# Designing an antibody against a BON domain-containing protein

The target is a BON domain-containing protein from Acidimicrobiales.

Target sequence: MRYEIHVDERIGASSSEWFDGMHITSGSEGTTIAGDVADQSALHGLLDRVRDFGLTVVSVTRVDPDPKERS

Starting antibody Fv, with heavy (HC) and light (LC) chains each numbered sequentially: VH: QVQLQQSGAEVKKPGSSVKVSCKASGGSVNRGVVSWVRQAPGQGLEWMGGIIRTRGTANYAQKFQGRVTITADESTSTAYMELSSLRSEDTAVYYCAQPRLTDLFNDYWGKGTLVTVSS VL: SYVLTQPPSASGTPGQRVAISCSGSNSKVLSRGVHWYQQLPGAAPKLLIYSNNKRPSGVPDRFSGSNSGTSASLAISRLQSEDEADYYCAAYGDNPSVMVFGGGTKVTVL

Folding the sequences together gives this model.
């Protein structure tokens, strides 16, 4: 499943390896960390990493609203 | 602009304790993670321990278990490392390090705090 | 239980290439990525290479890194007198506050 995690802080794409290599997009409204997440354990691991760096979670969104079986 | 400001040099007697502070200032410092590293004269870098503020507990190198306590005060953006039962081989420069906000692999280091242990 | 091992010294003349090895005590320590710090005399360490081969902004391209899985290497091409420093390899644990350093390599420019 694809997820988007939005945080208030601006973090650069160079930090992606702390977040399992997920895609990082930064702008004036903060940062989106996005990509495929294997399971709920992986999702919680990403959120734990966000918390470890003291980042402020704005939203966690699953972005595939249609039930499609993709890798 | 951005500084990890460490407390000043100290001269200590064997058997005593030292508490070194590390205050982060500026908007580009990530305050969630602090690492403490020391360097004895002519020696290499030695990780002592670190803290993740949101977890409230620290991790310590086995060598320092029982003698080191790392804490953080979120309200002042200050981390502390306390080393007890000091010996002459604890004479070293003590550094703090914290990630940059915008590049979490790149870090800021304090200038170091010289602790000298002598009778 | 992680140990990173480096040669204690390396040397070269200006314009030459110097390489510094970093080997891990177990098969997993290098697979997490290796980072390199430069420490100029009297200064705090500065990140030079991260995640095996990536340079922070401002680090010259004559510094490069690699990781073969059993050994990592830092290379300094076109060696200059200001490259005379101590160099440390480092790795993070799963916990970002946990680090391990190699013993350091003193680079001398002859």

All structures and outcomes here are computed predictions, untested by experiment.

## Step 1

Does HC Val33Leu + HC Leu101Gly + LC Tyr92Trp retain, exceed or fall short of the binding of the starting design, our template? It is predicted to fall far short.

In the template, HC Val33 rests against target Phe53, HC Leu101 against target Glu9, and LC Tyr92 against target Trp18. The variant cannot be placed reliably. Larger side chains may crowd the target's aromatic rings, while glycine removes packing and may loosen CDR-H3, the third HC binding loop.

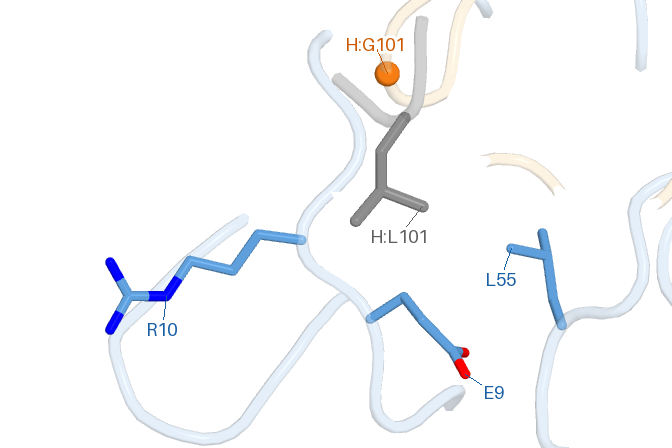
HC Leu101Gly is overlaid on the template's pose near target Glu9, Arg10 and Leu55, with the old side chain gray, the new orange and the target blue. The close-ups each come from a single predicted structure, whose polar contacts are dashed; the text follows the consensus of the predictions, so the two can differ.

## Step 2

What is the binding outcome of HC Val33Met + HC Ile52Thr + HC Leu104Ala? A large predicted reduction.

HC Ile52 normally lies against target Asp52, while HC Leu104 touches target Ser15, Phe19 and Phe53, sharing the last with HC Val33. No dependable complex emerges for the variant. Alanine is plausibly too short to fill leucine's hydrophobic space, though the other mutations may contribute.

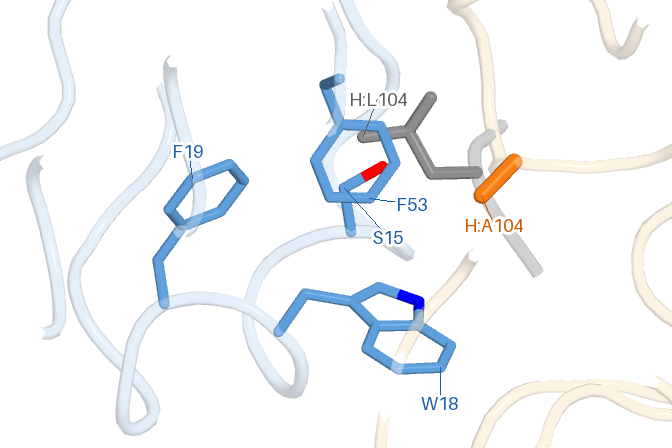
HC Leu104Ala is shown with target Ser15, Trp18, Phe19 and Phe53.

## Step 3

What does HC Ile52Lys + HC Leu104Ile + LC Pro96Ile do to the interaction? It greatly loosens the modelled interaction.

HC Lys52 gains a salt bridge to target Asp52, and LC Ile96 keeps proline's contacts with target Trp18 and Phe53. But HC Ile104, now against target Ile11 and Phe53, lacks leucine's backbone hydrogen bonds to target Ser15 and Trp18. HC Val33 and HC Pro99 also leave target Phe53. A new charge pair apparently cannot repay so much disruption.

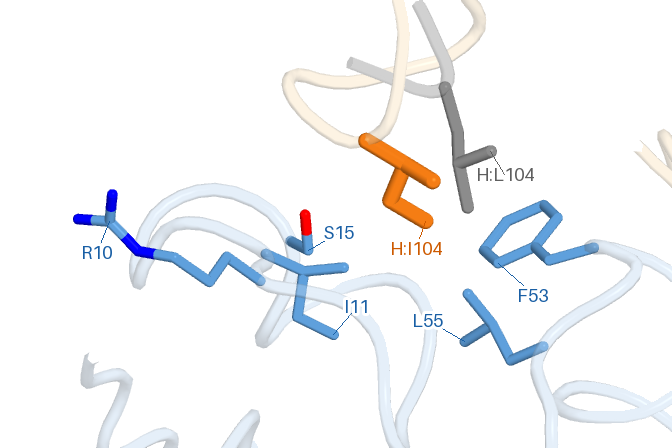
HC Leu104Ile appears near target Ile11, Ser15 and Phe53, with the template overlaid on the new pose.

## Step 4

Does HC Pro99Lys + HC Phe105Trp + LC Tyr92Val leave binding intact? No, predicted binding is severely impaired.

The template sets HC Pro99 against target Phe53, and HC Phe105 and LC Tyr92 against target Trp18. The variant has no trustworthy pose, so we can only infer that adding a charge and resizing side chains spoils the fit around these rings.

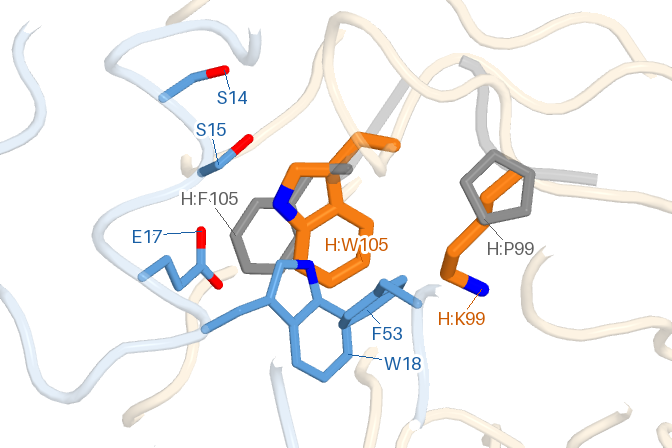
HC Phe105Trp + HC Pro99Lys is shown with target Ser15, Glu17, Trp18 and Phe53.

## Step 5

Is HC Asn30Met + HC Leu104Val + HC Phe105Tyr a weaker or stronger partner for the target? Weaker, the prediction suggests.

HC Met30 loses asparagine's hydrogen bond to the backbone of target Phe53. HC Val104 now meets target Glu9, and HC Tyr105 bonds to the backbone of target Gly54. Both have left the target helix carrying Ser15 and Trp18, so even conservative mutations can accompany a shifted interface.

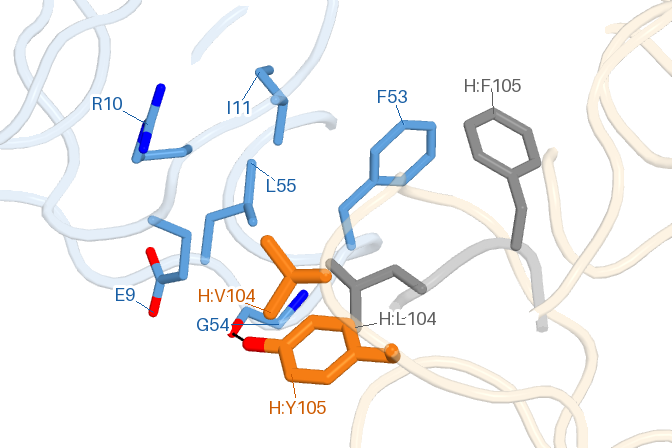
HC Leu104Val + HC Phe105Tyr appears near target Glu9, Phe53 and Gly54, with the template overlaid on the new pose.

## Step 6

Does HC Asn30Ser + HC Thr102Glu + HC Asp103Asn match, exceed or fall short of the template's binding? It is predicted to exceed it, and becomes the template.

HC Ser30 keeps the hydrogen bond to target Phe53's backbone, and HC Glu102 keeps the backbone pairing with target Gly12. HC Asn103 only grazes target Ser14, to which aspartate was hydrogen-bonded. These contacts do not explain the gain.

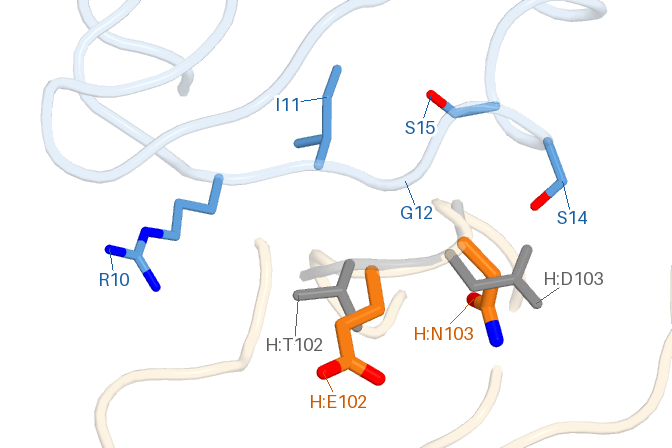
HC Thr102Glu + HC Asp103Asn is shown with target Arg10, Gly12 and Ser14.

## Step 7

What binding outcome follows HC Gly32Lys + HC Val33Ile + HC Leu101Glu? A steep computed reduction.

HC Gly32 and HC Val33 sit beside target Phe53, where extra bulk may not fit. HC Leu101 lies against target Glu9, so glutamate there could bring negative charges together. Without a reliable pose for the variant, both explanations remain conjecture.

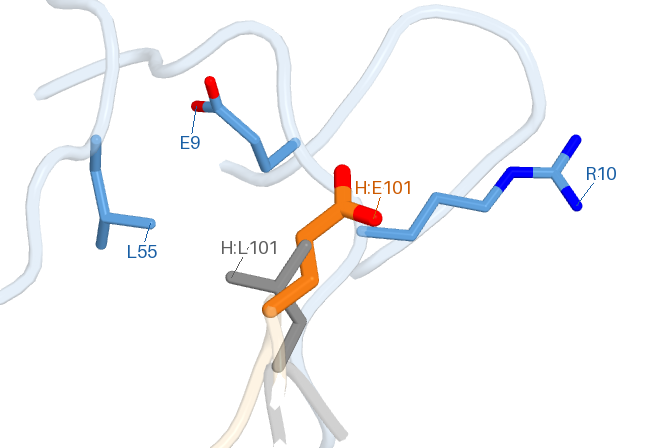
HC Leu101Glu is overlaid on the template's pose near target Glu9, Arg10 and Leu55.

## Step 8

How does HC Gly32Phe + HC Ile52Thr + LC Asp94Ser affect the interaction? It is predicted to loosen it.

HC Phe32 merely brushes target Asp52 and Phe53, much as glycine does. HC Thr52 still touches target Asp52, and LC Ser94 retains the backbone hydrogen bond to target Arg49. The visible loss, and a possible cause, is elsewhere: the salt bridge from HC Arg55 to target Asp52.

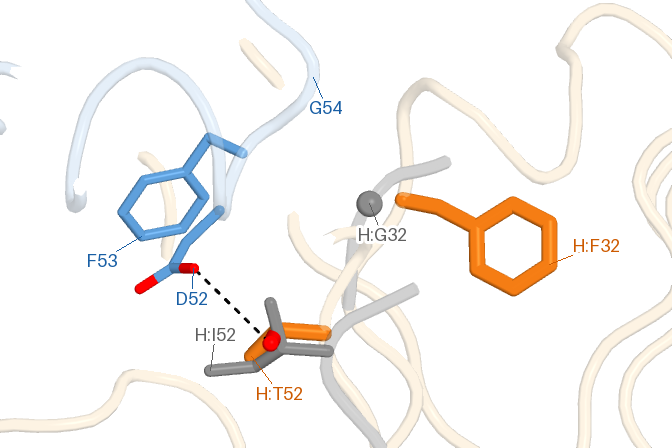
HC Gly32Phe + HC Ile52Thr is shown with target Asp52, Phe53 and Gly54.

## Step 9

Is binding intact after HC Arg55Leu + HC Leu104Pro + HC Phe105Leu? No, modelled binding is badly impaired.

The mutations remove the charge that pairs with target Asp52, the leucine nestled among target Ile11, Trp18, Phe19 and Phe53, and a ring that meets target Trp18. Proline also restricts the backbone and cannot donate a hydrogen bond. Any of these could explain why no convincing complex forms.

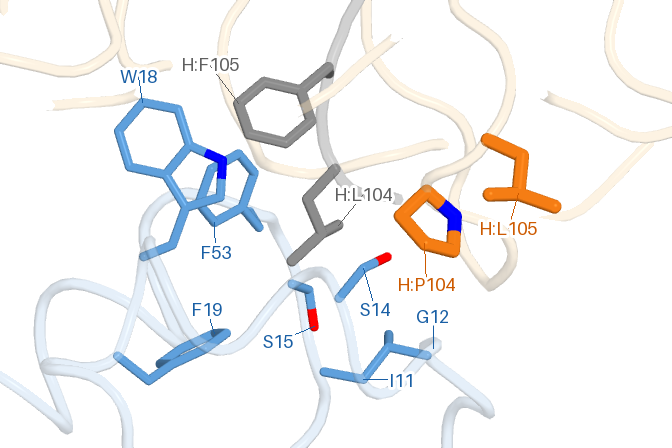
HC Leu104Pro + HC Phe105Leu is overlaid on the template's pose near target Ile11, Trp18, Phe19 and Phe53.

## Step 10

Does HC Glu102Met + HC Asn103Met + LC Tyr50Asn make a weaker or stronger partner? Much weaker, by prediction.

In the template, HC Glu102 pairs with target Gly12 and HC Asn103 skims target Ser14. LC Tyr50, although a framework residue, both touches and hydrogen-bonds to that serine. The variant's placement is uncertain, but asparagine may not reach as far as tyrosine, and methionines may suit this polar edge poorly.

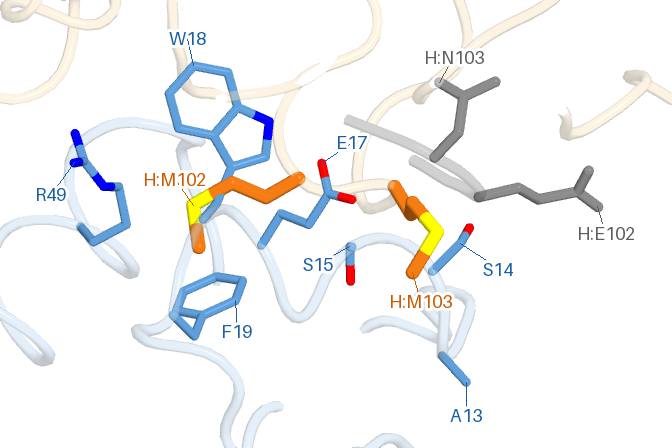
HC Glu102Met + HC Asn103Met is overlaid on the template's pose near target Ser14, Ser15 and Trp18.

## Step 11

Does HC Val29Pro + HC Glu102Ser + LC Arg32Lys retain, exceed or fall short of the template's binding? It roughly retains the predicted binding, and the template stays.

HC position 29 makes no lasting contact either way. HC Ser102 preserves the bond to target Gly12, which uses only backbone atoms. LC Lys32 stays against target Trp18 and touches target Glu17 without arginine's hydrogen bond. A new salt bridge from HC Arg55 to target Asp48 may offset HC Ser30's lost bond to target Phe53.

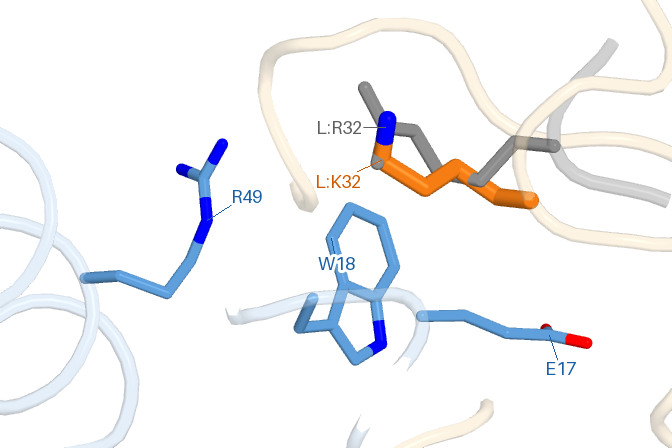
LC Arg32Lys is shown with target Glu17, Trp18 and Arg49.

## Step 12

What is the outcome for binding of HC Ser30Asn + HC Glu102Ser + HC Leu104Pro? A large predicted drop.

The variant finds no reliable pose. HC Asn30 bonds to target Phe53 in the starting design, and HC Ser102 to target Gly12 in step 11. Suspicion therefore falls on HC Pro104, which may disrupt leucine's hydrophobic packing and its backbone bond to target Trp18.

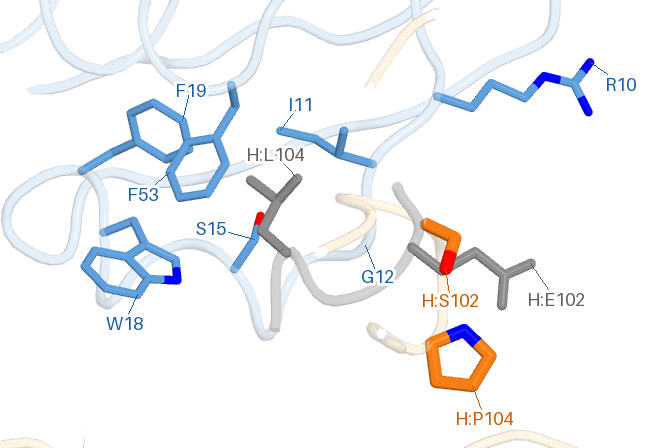
HC Leu104Pro + HC Glu102Ser is overlaid on the template's pose near target Gly12, Trp18, Phe19 and Phe53.

## Step 13

What does HC Leu101Arg + LC Arg32Lys + LC Lys54Glu do to the interaction? It loosens the computed interaction.

HC Arg101 adds a salt bridge to target Glu9, and LC Lys32 remains against target Trp18. However, LC Glu54 gives up lysine's contact with target Ser14, while HC Ser30, HC Val33 and HC Pro99 lose their hold on target Phe53. As in step 3, those losses seem to outweigh a new charge pair.

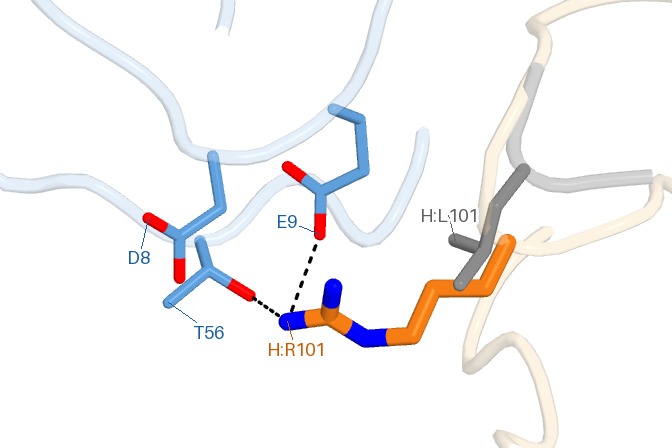
HC Leu101Arg appears near target Asp8, Glu9 and Thr56, with the template overlaid on the new pose.

## Step 14

Does HC Arg55Tyr + LC Arg32Leu + LC Asp94Gly leave binding intact? No, it is expected to impair binding.

HC Tyr55 trades the salt bridge with target Asp52 for a hydrogen bond and leans on target Arg51. LC Leu32 touches target Glu17 and Trp18 but cannot supply arginine's hydrogen bond to the Glu17 backbone. LC Gly94 now only brushes target Arg49. The lost polar contacts may account for the decline.

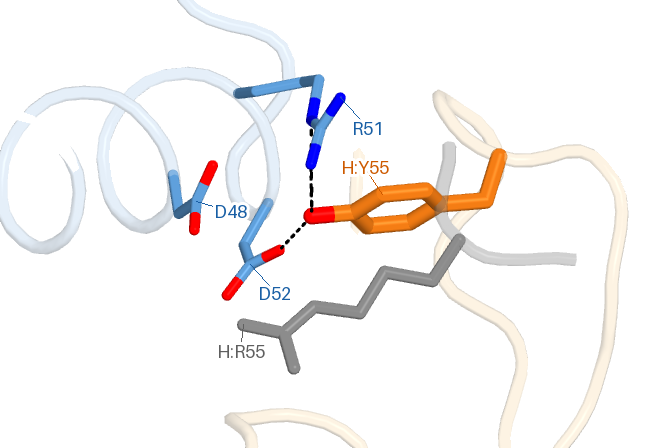
HC Arg55Tyr is shown with target Asp48, Arg51 and Asp52.

## Step 15

Is HC Arg55Tyr + LC Gly93Leu + LC Asp94Gly a weaker or stronger partner? Far stronger, according to the prediction, and it becomes the template.

HC Tyr55 lies against target Arg51, giving up the salt bridge but removing a positive charge near target Arg49. LC Gly94 keeps the backbone bond to that Arg49. New backbone pairings join HC Gly32 to target Phe53 and HC Leu101 to target Gly12, although some packing on target Trp18 is lost.

This variant differs from step 14 only in keeping LC Arg32 and gaining LC Leu93, so either or both must matter. LC Leu93 has no stable target contact, and any benefit from it is presumably indirect, perhaps through loop shape.

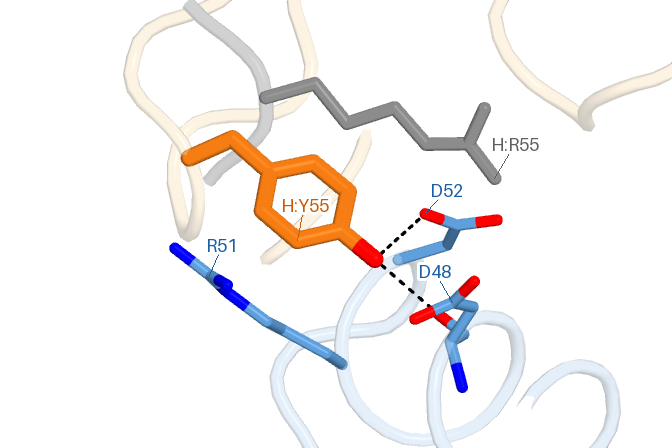
HC Arg55Tyr is shown beside target Asp48, Arg51 and Asp52.

## Step 16

Does HC Ser28Pro + LC Leu30Phe + LC Arg32Leu retain, exceed or fall short of the template's binding? Its predicted binding falls far short.

Neither HC position 28 nor LC position 30 holds the target, before or after. LC Leu32 removes a like charge near target Arg49 and meets target Trp18. Yet CDR-H3's contacts shift: despite some gains, HC Leu101 and HC Leu104 lose backbone bonds to target Gly12 and Ser15, respectively. LC Arg32Leu again accompanies a decline, though it is never tested alone.

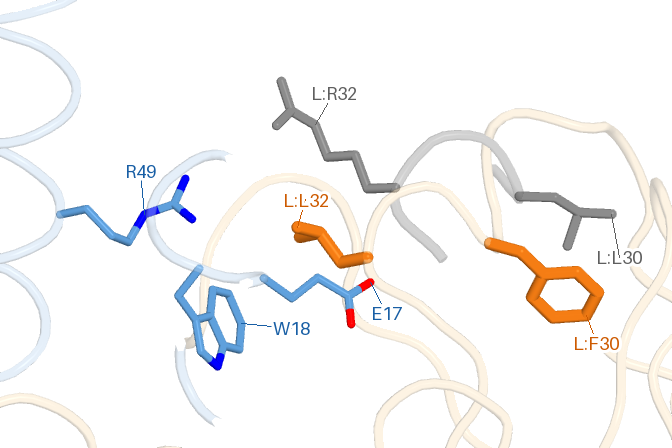
LC Arg32Leu + LC Leu30Phe is shown with target Glu17, Trp18 and Arg49.

## What does this target want from a binder?

The best design comes from step 15 and is predicted to bind far better than the start. It carries HC Asn30Ser + HC Arg55Tyr + HC Thr102Glu + HC Asp103Asn + LC Gly93Leu + LC Asp94Gly, and its interface is modelled with confidence.

Final sequence: VH: QVQLQQSGAEVKKPGSSVKVSCKASGGSVSRGVVSWVRQAPGQGLEWMGGIIRTYGTANYAQKFQGRVTITADESTSTAYMELSSLRSEDTAVYYCAQPRLENLFNDYWGKGTLVTVSS VL: SYVLTQPPSASGTPGQRVAISCSGSNSKVLSRGVHWYQQLPGAAPKLLIYSNNKRPSGVPDRFSGSNSGTSASLAISRLQSEDEADYYCAAYLGNPSVMVFGGGTKVTVL

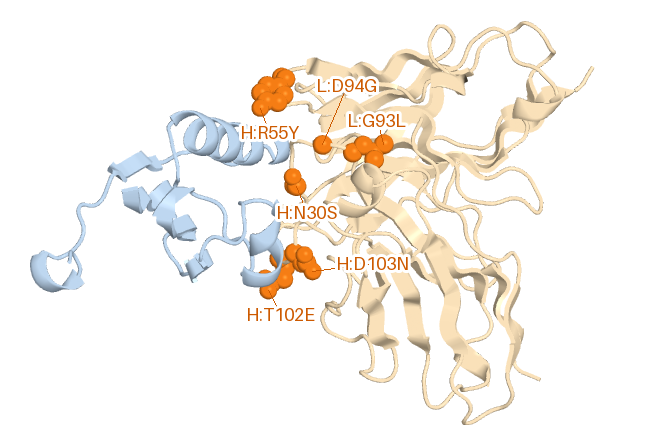
The whole final complex shows the target in pale blue, the binder in pale orange and side chains that differ from the start as orange spheres.

The predictions favor a close hydrophobic fit around target Phe53 and Trp18. Compact HC Val33, HC Pro99 and LC Pro96 meet the former, while aromatic HC Phe105 and LC Tyr92 meet the latter. Leucine at HC 104 reaches target Ile11, Phe19 and Phe53 while its backbone bonds to target Ser15 and Trp18.

Around that core, they favor hydrogen bonds involving the backbone: small HC Ser30 and HC Gly32 with target Phe53, HC Leu101 and HC Glu102 with target Gly12, HC Thr54 with target Arg51, and LC Gly94 with target Arg49. HC Ile52 covers target Asp52, and LC Tyr50 bonds to target Ser14. HC Tyr55 against target Arg51 is favored in the company of LC Arg32, LC Leu93 and LC Gly94.

Because the mutations come in groups, individual effects remain inferences. Still, the predictions argue against replacing HC Leu101, HC Leu104 or HC Phe105, enlarging HC Gly32 or HC Val33, putting leucine at LC 32, or gaining a salt bridge at the expense of the packing around target Phe53.